User: The target is the mobilization protein MobA from Pasteurellaceae, and the binder is a nanobody, numbered sequentially.

Target sequence: MIVKFFKKHGKGKASSCKACVDYLLNKPDDTAQILQGDPRLSQSIADSLDFNNTYTAGCLSFEESDLPEIQKREIMARFEKAMFAGLEPEQYNIAWVQHTDKGRLELNFVIPNVEMTSGKTPTTLLRQGRPPTC

Starting binder: QVQLVESGGGLVQAGGSLRLSCAASGLTISDYNLGWFRQAPGKEREFVAAIFRSGRAVYADSVKGRFTISRDNSKNTQYLQMNSLKPEDTAVYYCAAVRSLRALGPGDFEYWGQGTQVTVSS

This is the structural model for those sequences.
Amino acid sequence: MIVKFFKKHGKGKASSCKACVDYLLNKPDDTAQILQGDPRLSQSIADSLDFNNTYTAGCLSFEESDLPEIQKREIMARFEKAMFAGLEPEQYNIAWVQHTDKGRLELNFVIPNVEMTSGKTPTTLLRQGRPPTC
Amino acid sequence: QVQLVESGGGLVQAGGSLRLSCAASGLTISDYNLGWFRQAPGKEREFVAAIFRSGRAVYADSVKGRFTISRDNSKNTQYLQMNSLKPEDTAVYYCAAVRSLRALGPGDFEYWGQGTQVTVSS
């Protein structure tokens, strides 16, 4: 399993959260599947923010072509626990989209860069907003 | 004992306005994140608008600038003001409530209303 974070320019037109969500969902032959959340709702949260760097996106990339659904849920839960350390579920939002179009399992995520109680970016997301290493 | 009841739907001409209401009983809306979803025949239920406990409101691209979500905690009621209605807005509109903000898909909302029909004629 490799964790990758996608490059972005914050609220810019060329790298907007809308463009990211469009990419995640626009795959042929049902090779994109929403596993949890609503990516358009997550996009709407990100688009409502009036600061730079409104979202974090990336993927968990696997050598396997697929995994059992229970194992995917456990992996996503462990990733969220690390990413949102010190936050309750009432404080953050995330959506998950599976890709299988490359013959490998990818679990893609999109996170609005906001802690919903304070309206500020969570500290852990500031640390994790690196470009993918491939 | 939780109940969400939508009202204010109906038939309206394109360019017109409607105001949907969602009255809650058995819960206090100030403790919840609130939303509206819609479903057209043969389509999946889609996100329309949400208002969070913080007071932040968010909208789907297709309705942004035309629809406004609000709440009145004293009346335990949320509202969706729909202006500049288009035939594409024709759907059953559902209100919903949830405490968590994590993974806010349709399956994550705890309570749903029965739905109210909105029909926009050309």
């Amino acid at each position: 399993m490799i964790v990758k974070f996608f490059k972005k320019h914050g609220k810019g037109k060329a790298s907007s959260c809308k463009a990211c969500v469009d990419y995640l969902l626009n795959k042929p032959d049902d090779t994109a599947q929403i596993l949890q959340g609503d990516p358009r709702l997550s996009q709407s949260i990100a688009d409502s923010l009036d600061f730079n760097n409104t979202y974090t996106a990336g993927c968990l990339s696997f050598e396997e072509s697929d995994l059992p659904e229970i194992q995917k849920r456990e992996i996503m839960a462990r990733f969220e626990k690390a990413m949102f350390a010190g936050l309750e579920p009432e404080q953050y939002n995330i959506a998950w989209v599976q890709h299988t179009d490359k013959g490998r399992l990818e679990l893609n995520f999109v996170i609005p860069n906001v802690e919903m109680t304070s309206g500020k970016t969570p500290t852990t997301l500031l640390r994790q907003g690196r470009p993918p290493t491939c | 004992q939780v109940q969400l009841v939508e009202s204010g739907g109906g038939l309206v001409q394109a360019g017109g306005s409607l105001r949907l209401s969602c009255a809650a009983s058995g819960l206090t809306i100030s403790d919840y994140n609130l939303g509206w979803f819609r479903q057209a025949p043969g389509k999946e239920r889609e996100f329309v608008a949400a208002i969070f406990r913080s007071g932040r409101a968010v909208y789907a691209d297709s309705v942004k600038g035309r629809f406004t979500i609000s709440r009145d905690n004293s009346k335990n009621t949320q509202y969706l003001q729909m202006n500049s209605l288009k035939p594409e807005d024709t759907a059953v509109y559902y209100c919903a409530a949830v405490r968590s903000l994590r993974a806010l898909g349709p399956g994550d909302f705890e309570y749903w209303g029965q739905g109210t029909q909105v029909t926009v004629s050309s």

Reply: Every structure and binding outcome discussed here is a computational prediction, not a measurement.

User: What happens when the binder takes Val58 to Met, Arg102 to Gln and Pro106 to His?

Reply: Predicted binding is greatly reduced from the starting design, our first reference. In CDR2, Val58 sat against target Ser44 and Ile45. In CDR3, Pro106 grazed target Asp38, while Arg102 formed a salt bridge with target Glu80 and hydrogen bonds with Gln36, Pro89 and Tyr92. Glutamine lacks the charge for that bridge, but no reliable pose emerges, so the cause is uncertain.

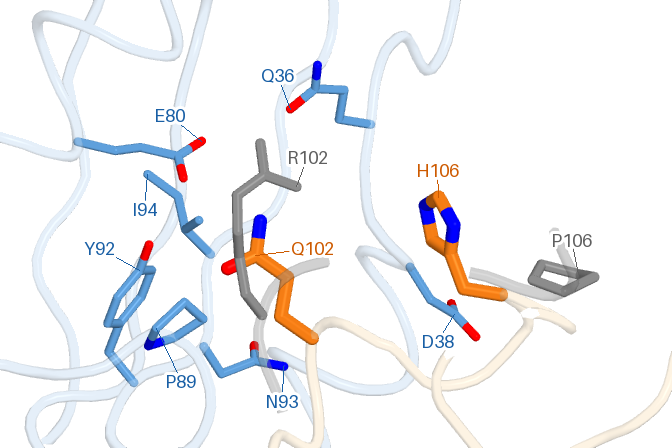
Arg102 to Gln and Pro106 to His near target Gln36, Asp38 and Glu80, with old side chains gray, new ones orange and target residues blue. Dashes in these pictures mark polar contacts in a single prediction; the text counts only contacts that most of the models share.

User: What about Arg53 to Tyr, Arg102 to Tyr and Asp108 to Gln?

Reply: These bring a large predicted loss. Tyr102 hydrogen-bonds to target Gln36 and Glu80 but cannot form a salt bridge, which may matter. Tyr53 moves from the edge of target Glu90 onto Thr117, and Gln108 loses a faint touch on target Gly37.

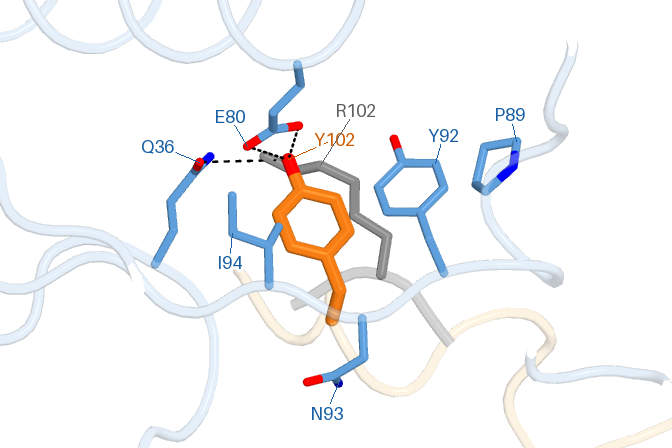
Arg102 to Tyr beside target Gln36, Glu80 and Tyr92.

User: And Ser54 to Trp, Val98 to Ile and Leu104 to Ala?

Reply: Predicted binding is improved, and all three carry forward into a new reference. Ser54 only brushed target Met116, whereas tryptophan's broad ring covers Val114, Met116, Ser118 and Gly119, plausibly burying more surface. Ala104 trades contact with target Leu41 for a backbone hydrogen bond to Asp38, and position 98 has no lasting target contact either way. Binder Arg53 also gains a salt bridge with target Glu90.

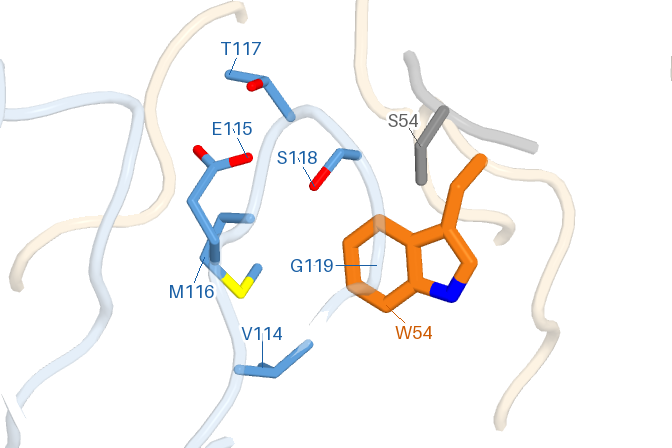
Ser54 to Trp beside the target loop from Val114 to Gly119.

User: How do Arg56 to Trp, Arg102 to Ser and Gly105 to Ala fare?

Reply: They are predicted to be very damaging. In the reference, Arg56 pairs with target Asp50 and Arg102 with target Glu80. Both salt bridges vanish, a likely cause, although Trp56 rests on target Ser48 and Leu49 and Ser102 still bonds to the target's backbone. Position 105 stays at the fringe of target Gly37 and Asp38.

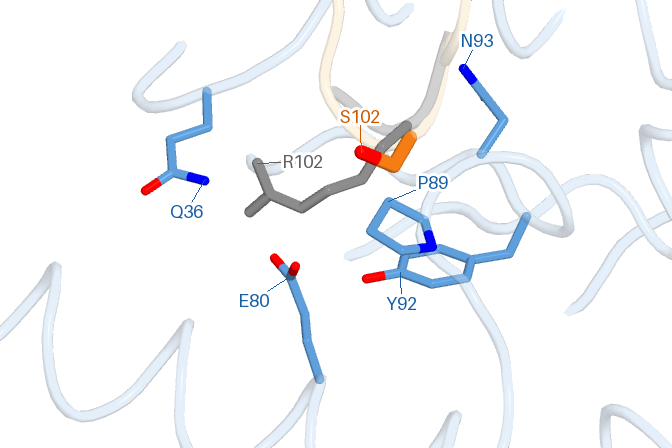
Arg102 to Ser near target Glu80, Pro89 and Tyr92.

User: What follows from Trp54 to Tyr, Arg56 to Lys and Arg102 to Val?

Reply: A large predicted loss follows. Tyr54 covers much of the same target loop but misses Val114. Lys56 stays on target Ser48 without bridging to Asp50, and the short, nonpolar Val102 retains only target Tyr92. The lost charge pairs are again plausible causes.

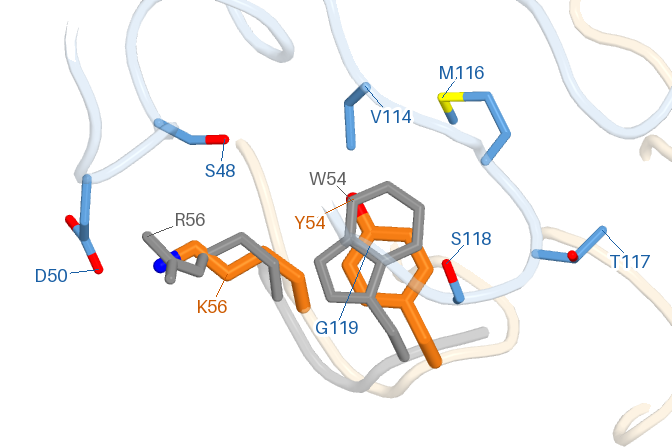
Trp54 to Tyr and Arg56 to Lys near target Ser48, Asp50 and Met116.

User: What do Phe52 to Pro, Arg102 to Lys and Gly105 to Glu do?

Reply: Predicted binding is sharply reduced. Lys102 keeps the bridge to target Glu80 but loses the hydrogen bonds to Gln36 and Ile94, while Pro52 gives up phenylalanine's contact with target Ile45. Glu105 gains a salt bridge with target Arg73, apparently too little to compensate.

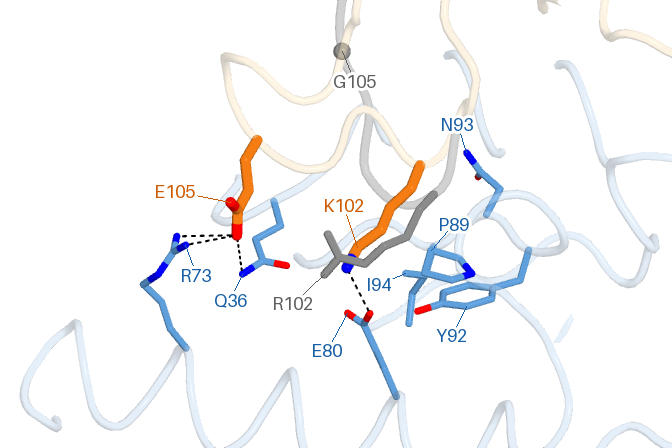
Arg102 to Lys and Gly105 to Glu near target Arg73 and Glu80.

User: And Ser100 to Thr alone?

Reply: Predicted binding is essentially unchanged, so the reference stays. Serine hydrogen-bonded to the backbone of target Pro89, whereas threonine, with its extra methyl group, leans against that proline. Both contact target Glu90, and the exchange seems roughly even.

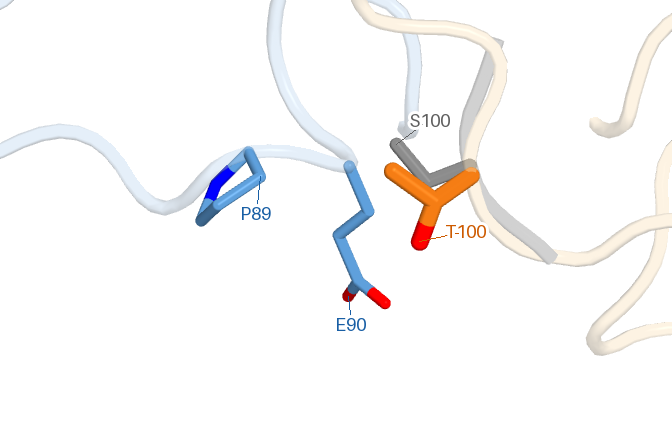
Ser100 to Thr beside target Pro89 and Glu90.

User: How about Phe52 to Trp, Arg56 to Lys and Arg102 to Lys?

Reply: The combination is predicted to be damaging. Trp52 keeps target Ile45 and adds Leu41 and Ser48. Both lysines retain their salt bridges, but Lys56 loses the hydrogen bond to target Ser48, and Lys102 those to target Gln36 and Ile94. Charge alone may be insufficient, with arginine's reach and branched, hydrogen-bonding tip fitting better, though Trp52 could also contribute.

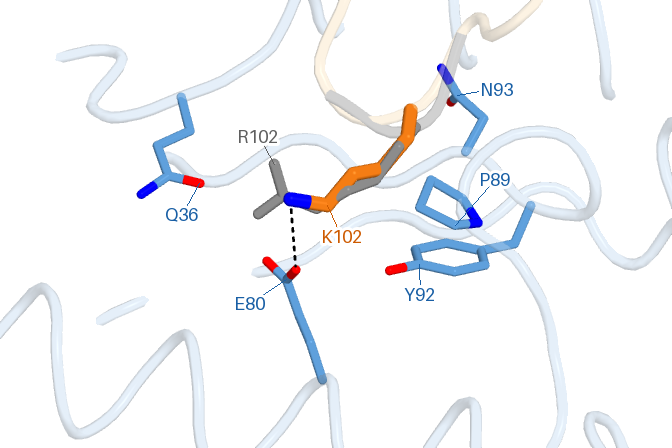
Arg102 to Lys among target Gln36, Glu80 and Tyr92.

User: What comes of Phe52 to Ile, Arg56 to Tyr and Arg99 to His?

Reply: The predicted loss is large. Ile52 leaves target Ile45, and Tyr56 hydrogen-bonds to target Ser48 but forfeits the bridge to Asp50. His99 adds a hydrogen bond where arginine already touched target Glu90, so the two CDR2 substitutions look the likelier causes.

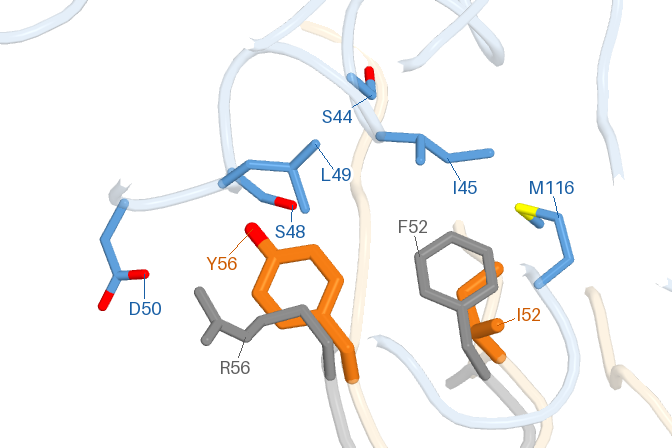
Arg56 to Tyr and Phe52 to Ile near target Ile45, Ser48 and Asp50.

User: And Trp54 to Ser, Val58 to Ile and Ser100 to Thr?

Reply: Predicted binding is reduced. Ser54 holds only target Ser118, and binder Arg56 loses its bridge to target Asp50. Ile58 extends from target Ser44 to Ile45, while Thr100 keeps serine's contacts. Since Thr100 alone is tolerated, the missing ring is a reasonable suspect.

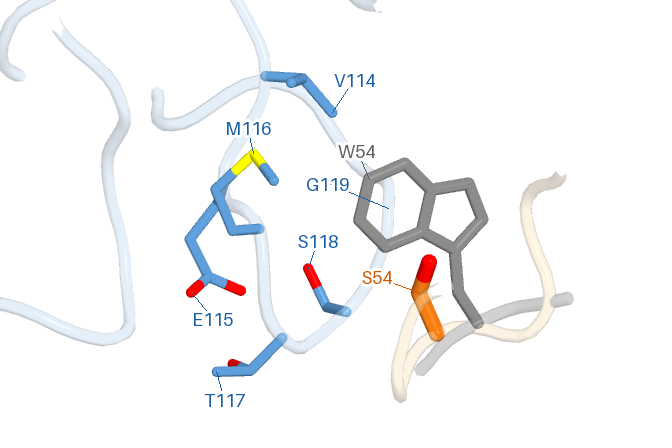
Trp54 to Ser beside target Val114, Met116 and Ser118.

User: What is the effect of Arg53 to Asp, Arg56 to His and Arg99 to Thr?

Reply: They are predicted to be highly damaging. Asp53 and Thr99 both lose contact with target Glu90, and His56 bonds to target Ser48 without pairing with Asp50. Removing positive charges from this acidic surface probably hurts, and Asp53 may even be repelled.

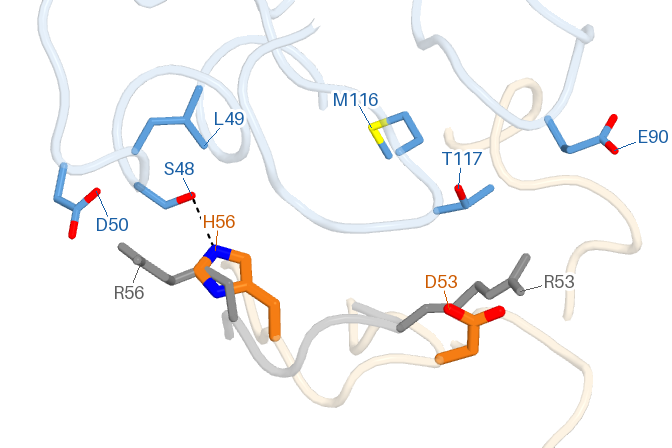
Arg56 to His and Arg53 to Asp near target Ser48, Asp50 and Glu90.

User: What about Arg99 to Pro, Ala103 to Ser and Gly105 to Leu?

Reply: These give a predicted loss. Pro99 only skims target Glu90, Ser103 exchanges a backbone hydrogen bond with target Gly37 for contact with Asp38, and Leu105 finds little to touch. Binder Arg102 also slips off target Pro89 and Tyr92. Adding a rigid proline and removing a flexible glycine may reshape CDR3.

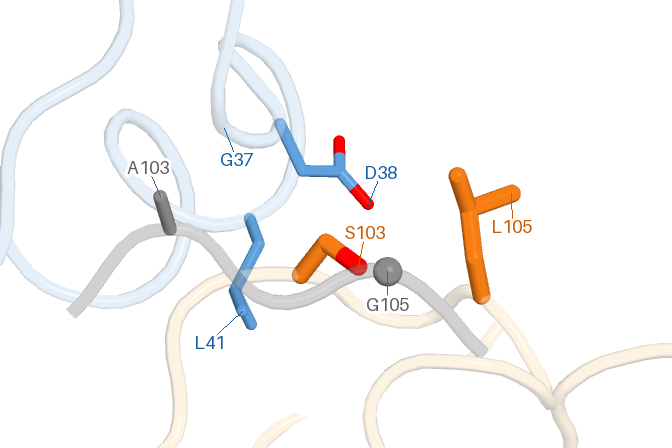
Ala103 to Ser and Gly105 to Leu near target Gly37, Asp38 and Leu41, with the old binder laid onto the new pose.

User: What does Trp54 to Ser do by itself?

Reply: Predicted binding is greatly reduced. Serine merely grazes the target loop around Met116 that tryptophan covered, and binder Arg53 loses target Glu90 and Thr117. This isolates Trp54 as important, probably both for burying surface and for positioning its neighbor.

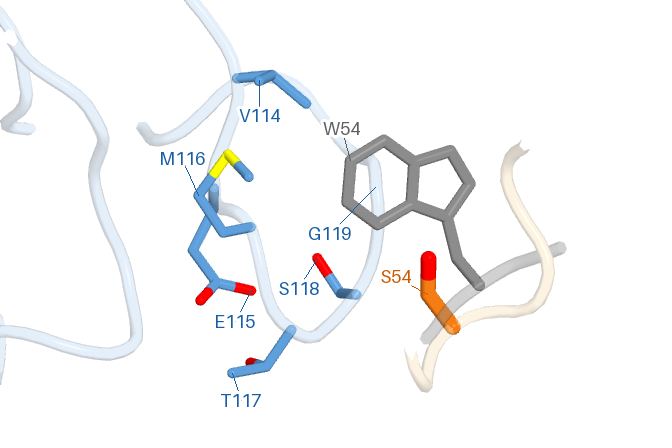
Trp54 to Ser facing target residues Val114 to Gly119.

User: How do Phe52 to Leu, Tyr59 to Ala and Ser100 to Thr compare with the reference?

Reply: They are predicted to be advantageous, and all three enter the new reference. Leu52 keeps target Ile45 and adds Met116, both good partners for a hydrophobic side chain. Ala59 makes a backbone hydrogen bond to target Ser44 where tyrosine had no stable contact, and Thr100 again trades its bond to target Pro89 for packing. Framework Phe47 also settles against target Leu41 and Ser44. Thr100 alone changes little, which suggests the benefit comes from position 52, 59 or both.

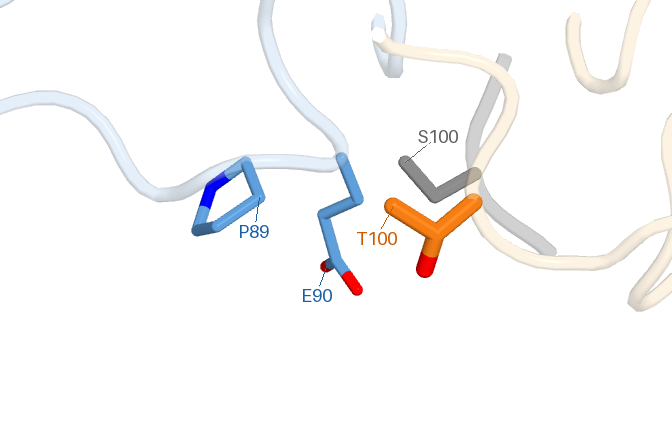
Ser100 to Thr next to target Pro89 and Glu90.

User: And Arg53 to His, Val58 to Trp and Phe109 to Ser?

Reply: A large predicted loss results, with no trustworthy pose to explain it. Arg53 paired with target Glu90, Val58 lay against target Ser44, and Phe109 brushed target Leu41. Like the earlier methionine, tryptophan may be too large at position 58, but neither substitution appears alone.

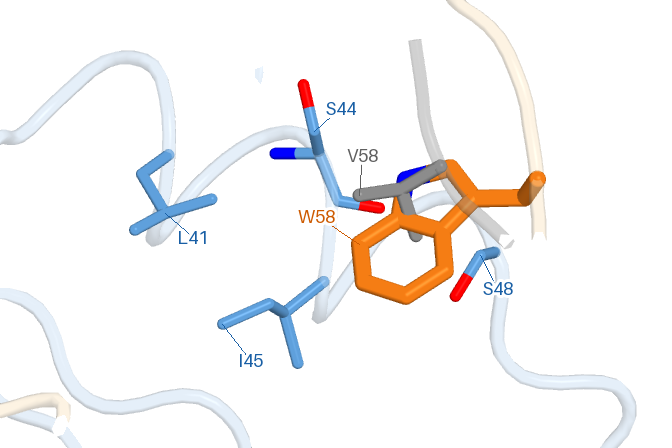
Val58 to Trp near target Leu41, Ser44, Ile45 and Ser48.

User: What happens with Gly107 to Tyr?

Reply: It gives a predicted gain and becomes the reference. The contacts do not explain why: neither residue steadily touches the target, and binder Leu52 and Ala59 lose their contacts with target Met116 and Ser44, respectively. An effect on the shape of CDR3 is possible.

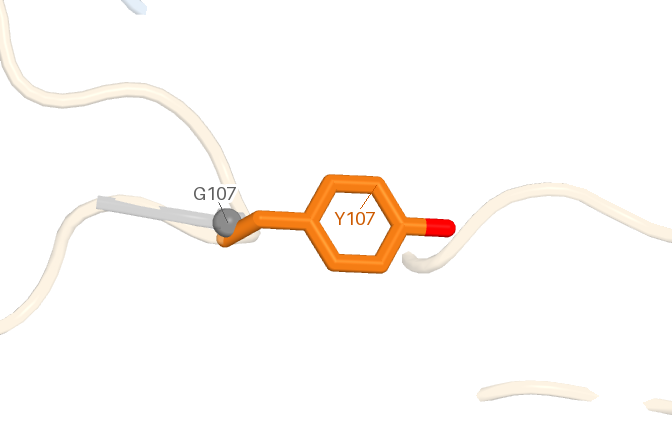
Gly107 to Tyr, with no target residue close enough to draw.

User: What about Ala50 to Arg, Arg99 to Tyr and Phe109 to Tyr?

Reply: Predicted binding is strongly reduced. Arg50 reaches target Leu41 and Ser44, where alanine hardly touched, while binder Phe47 loses target Arg40, Leu41 and Ser44. The long, charged side chain may crowd Phe47 off this helix. Tyr99 gains firmer contact with target Glu90, and Tyr109 loses a slight touch on target Leu41.

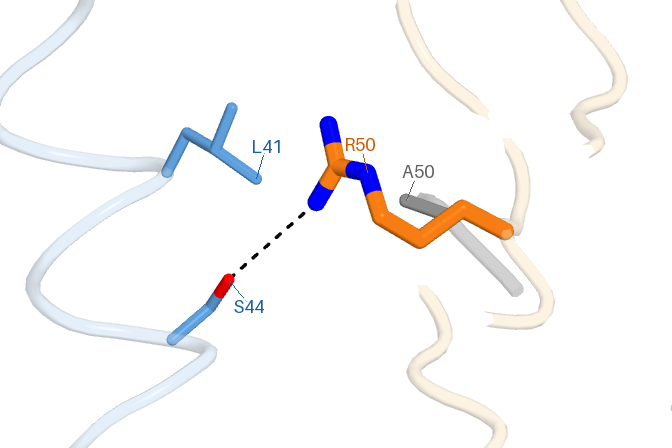
Ala50 to Arg beside target Leu41 and Ser44.

User: Which design is best overall?

Reply: It is the reference carrying Leu52, Trp54, Ala59, Ile98, Thr100, Ala104 and Tyr107. Predicted binding is greatly improved over the start, and the modelled interface is confident.

Final binder: QVQLVESGGGLVQAGGSLRLSCAASGLTISDYNLGWFRQAPGKEREFVAAILRWGRAVAADSVKGRFTISRDNSKNTQYLQMNSLKPEDTAVYYCAAIRTLRAAGPYDFEYWGQGTQVTVSS

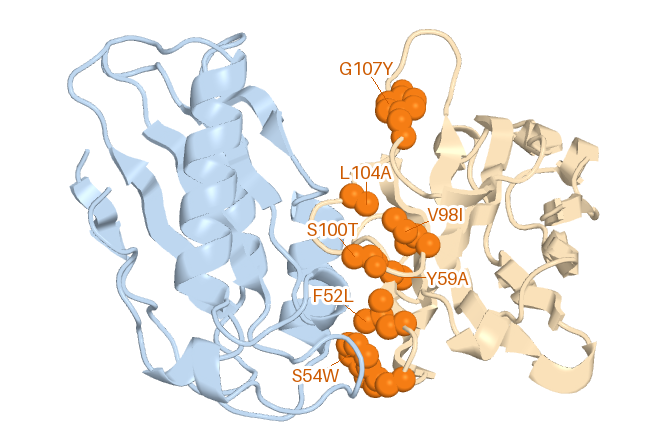
The whole final complex, with the target pale blue, the binder pale orange and side chains that differ from the start as orange spheres.

User: What does this target want from a binder?

Reply: The predictions favor a large aromatic residue at binder position 54, with tryptophan covering the target loop around Met116. They also favor arginines at 53, 56 and 102, paired with target Glu90, Asp50 and Glu80, respectively. Every design replacing one of these shows a predicted loss, even with lysine, though always alongside other substitutions.

Against the target helix around Leu41 to Ile45, they favor hydrophobic Phe47, Leu52, Val58 and Leu101. In CDR3, serine or threonine suits position 100, the backbone at 102 and 103 bonds to target Ile94 and Gly37, and Tyr107 helps for unclear reasons.

The clearest thing to avoid is shrinking Trp54 to serine. More tentatively, the predictions argue against removing those arginines, putting bulky residues at 50 or 58, and losing position 52's contact with target Ile45.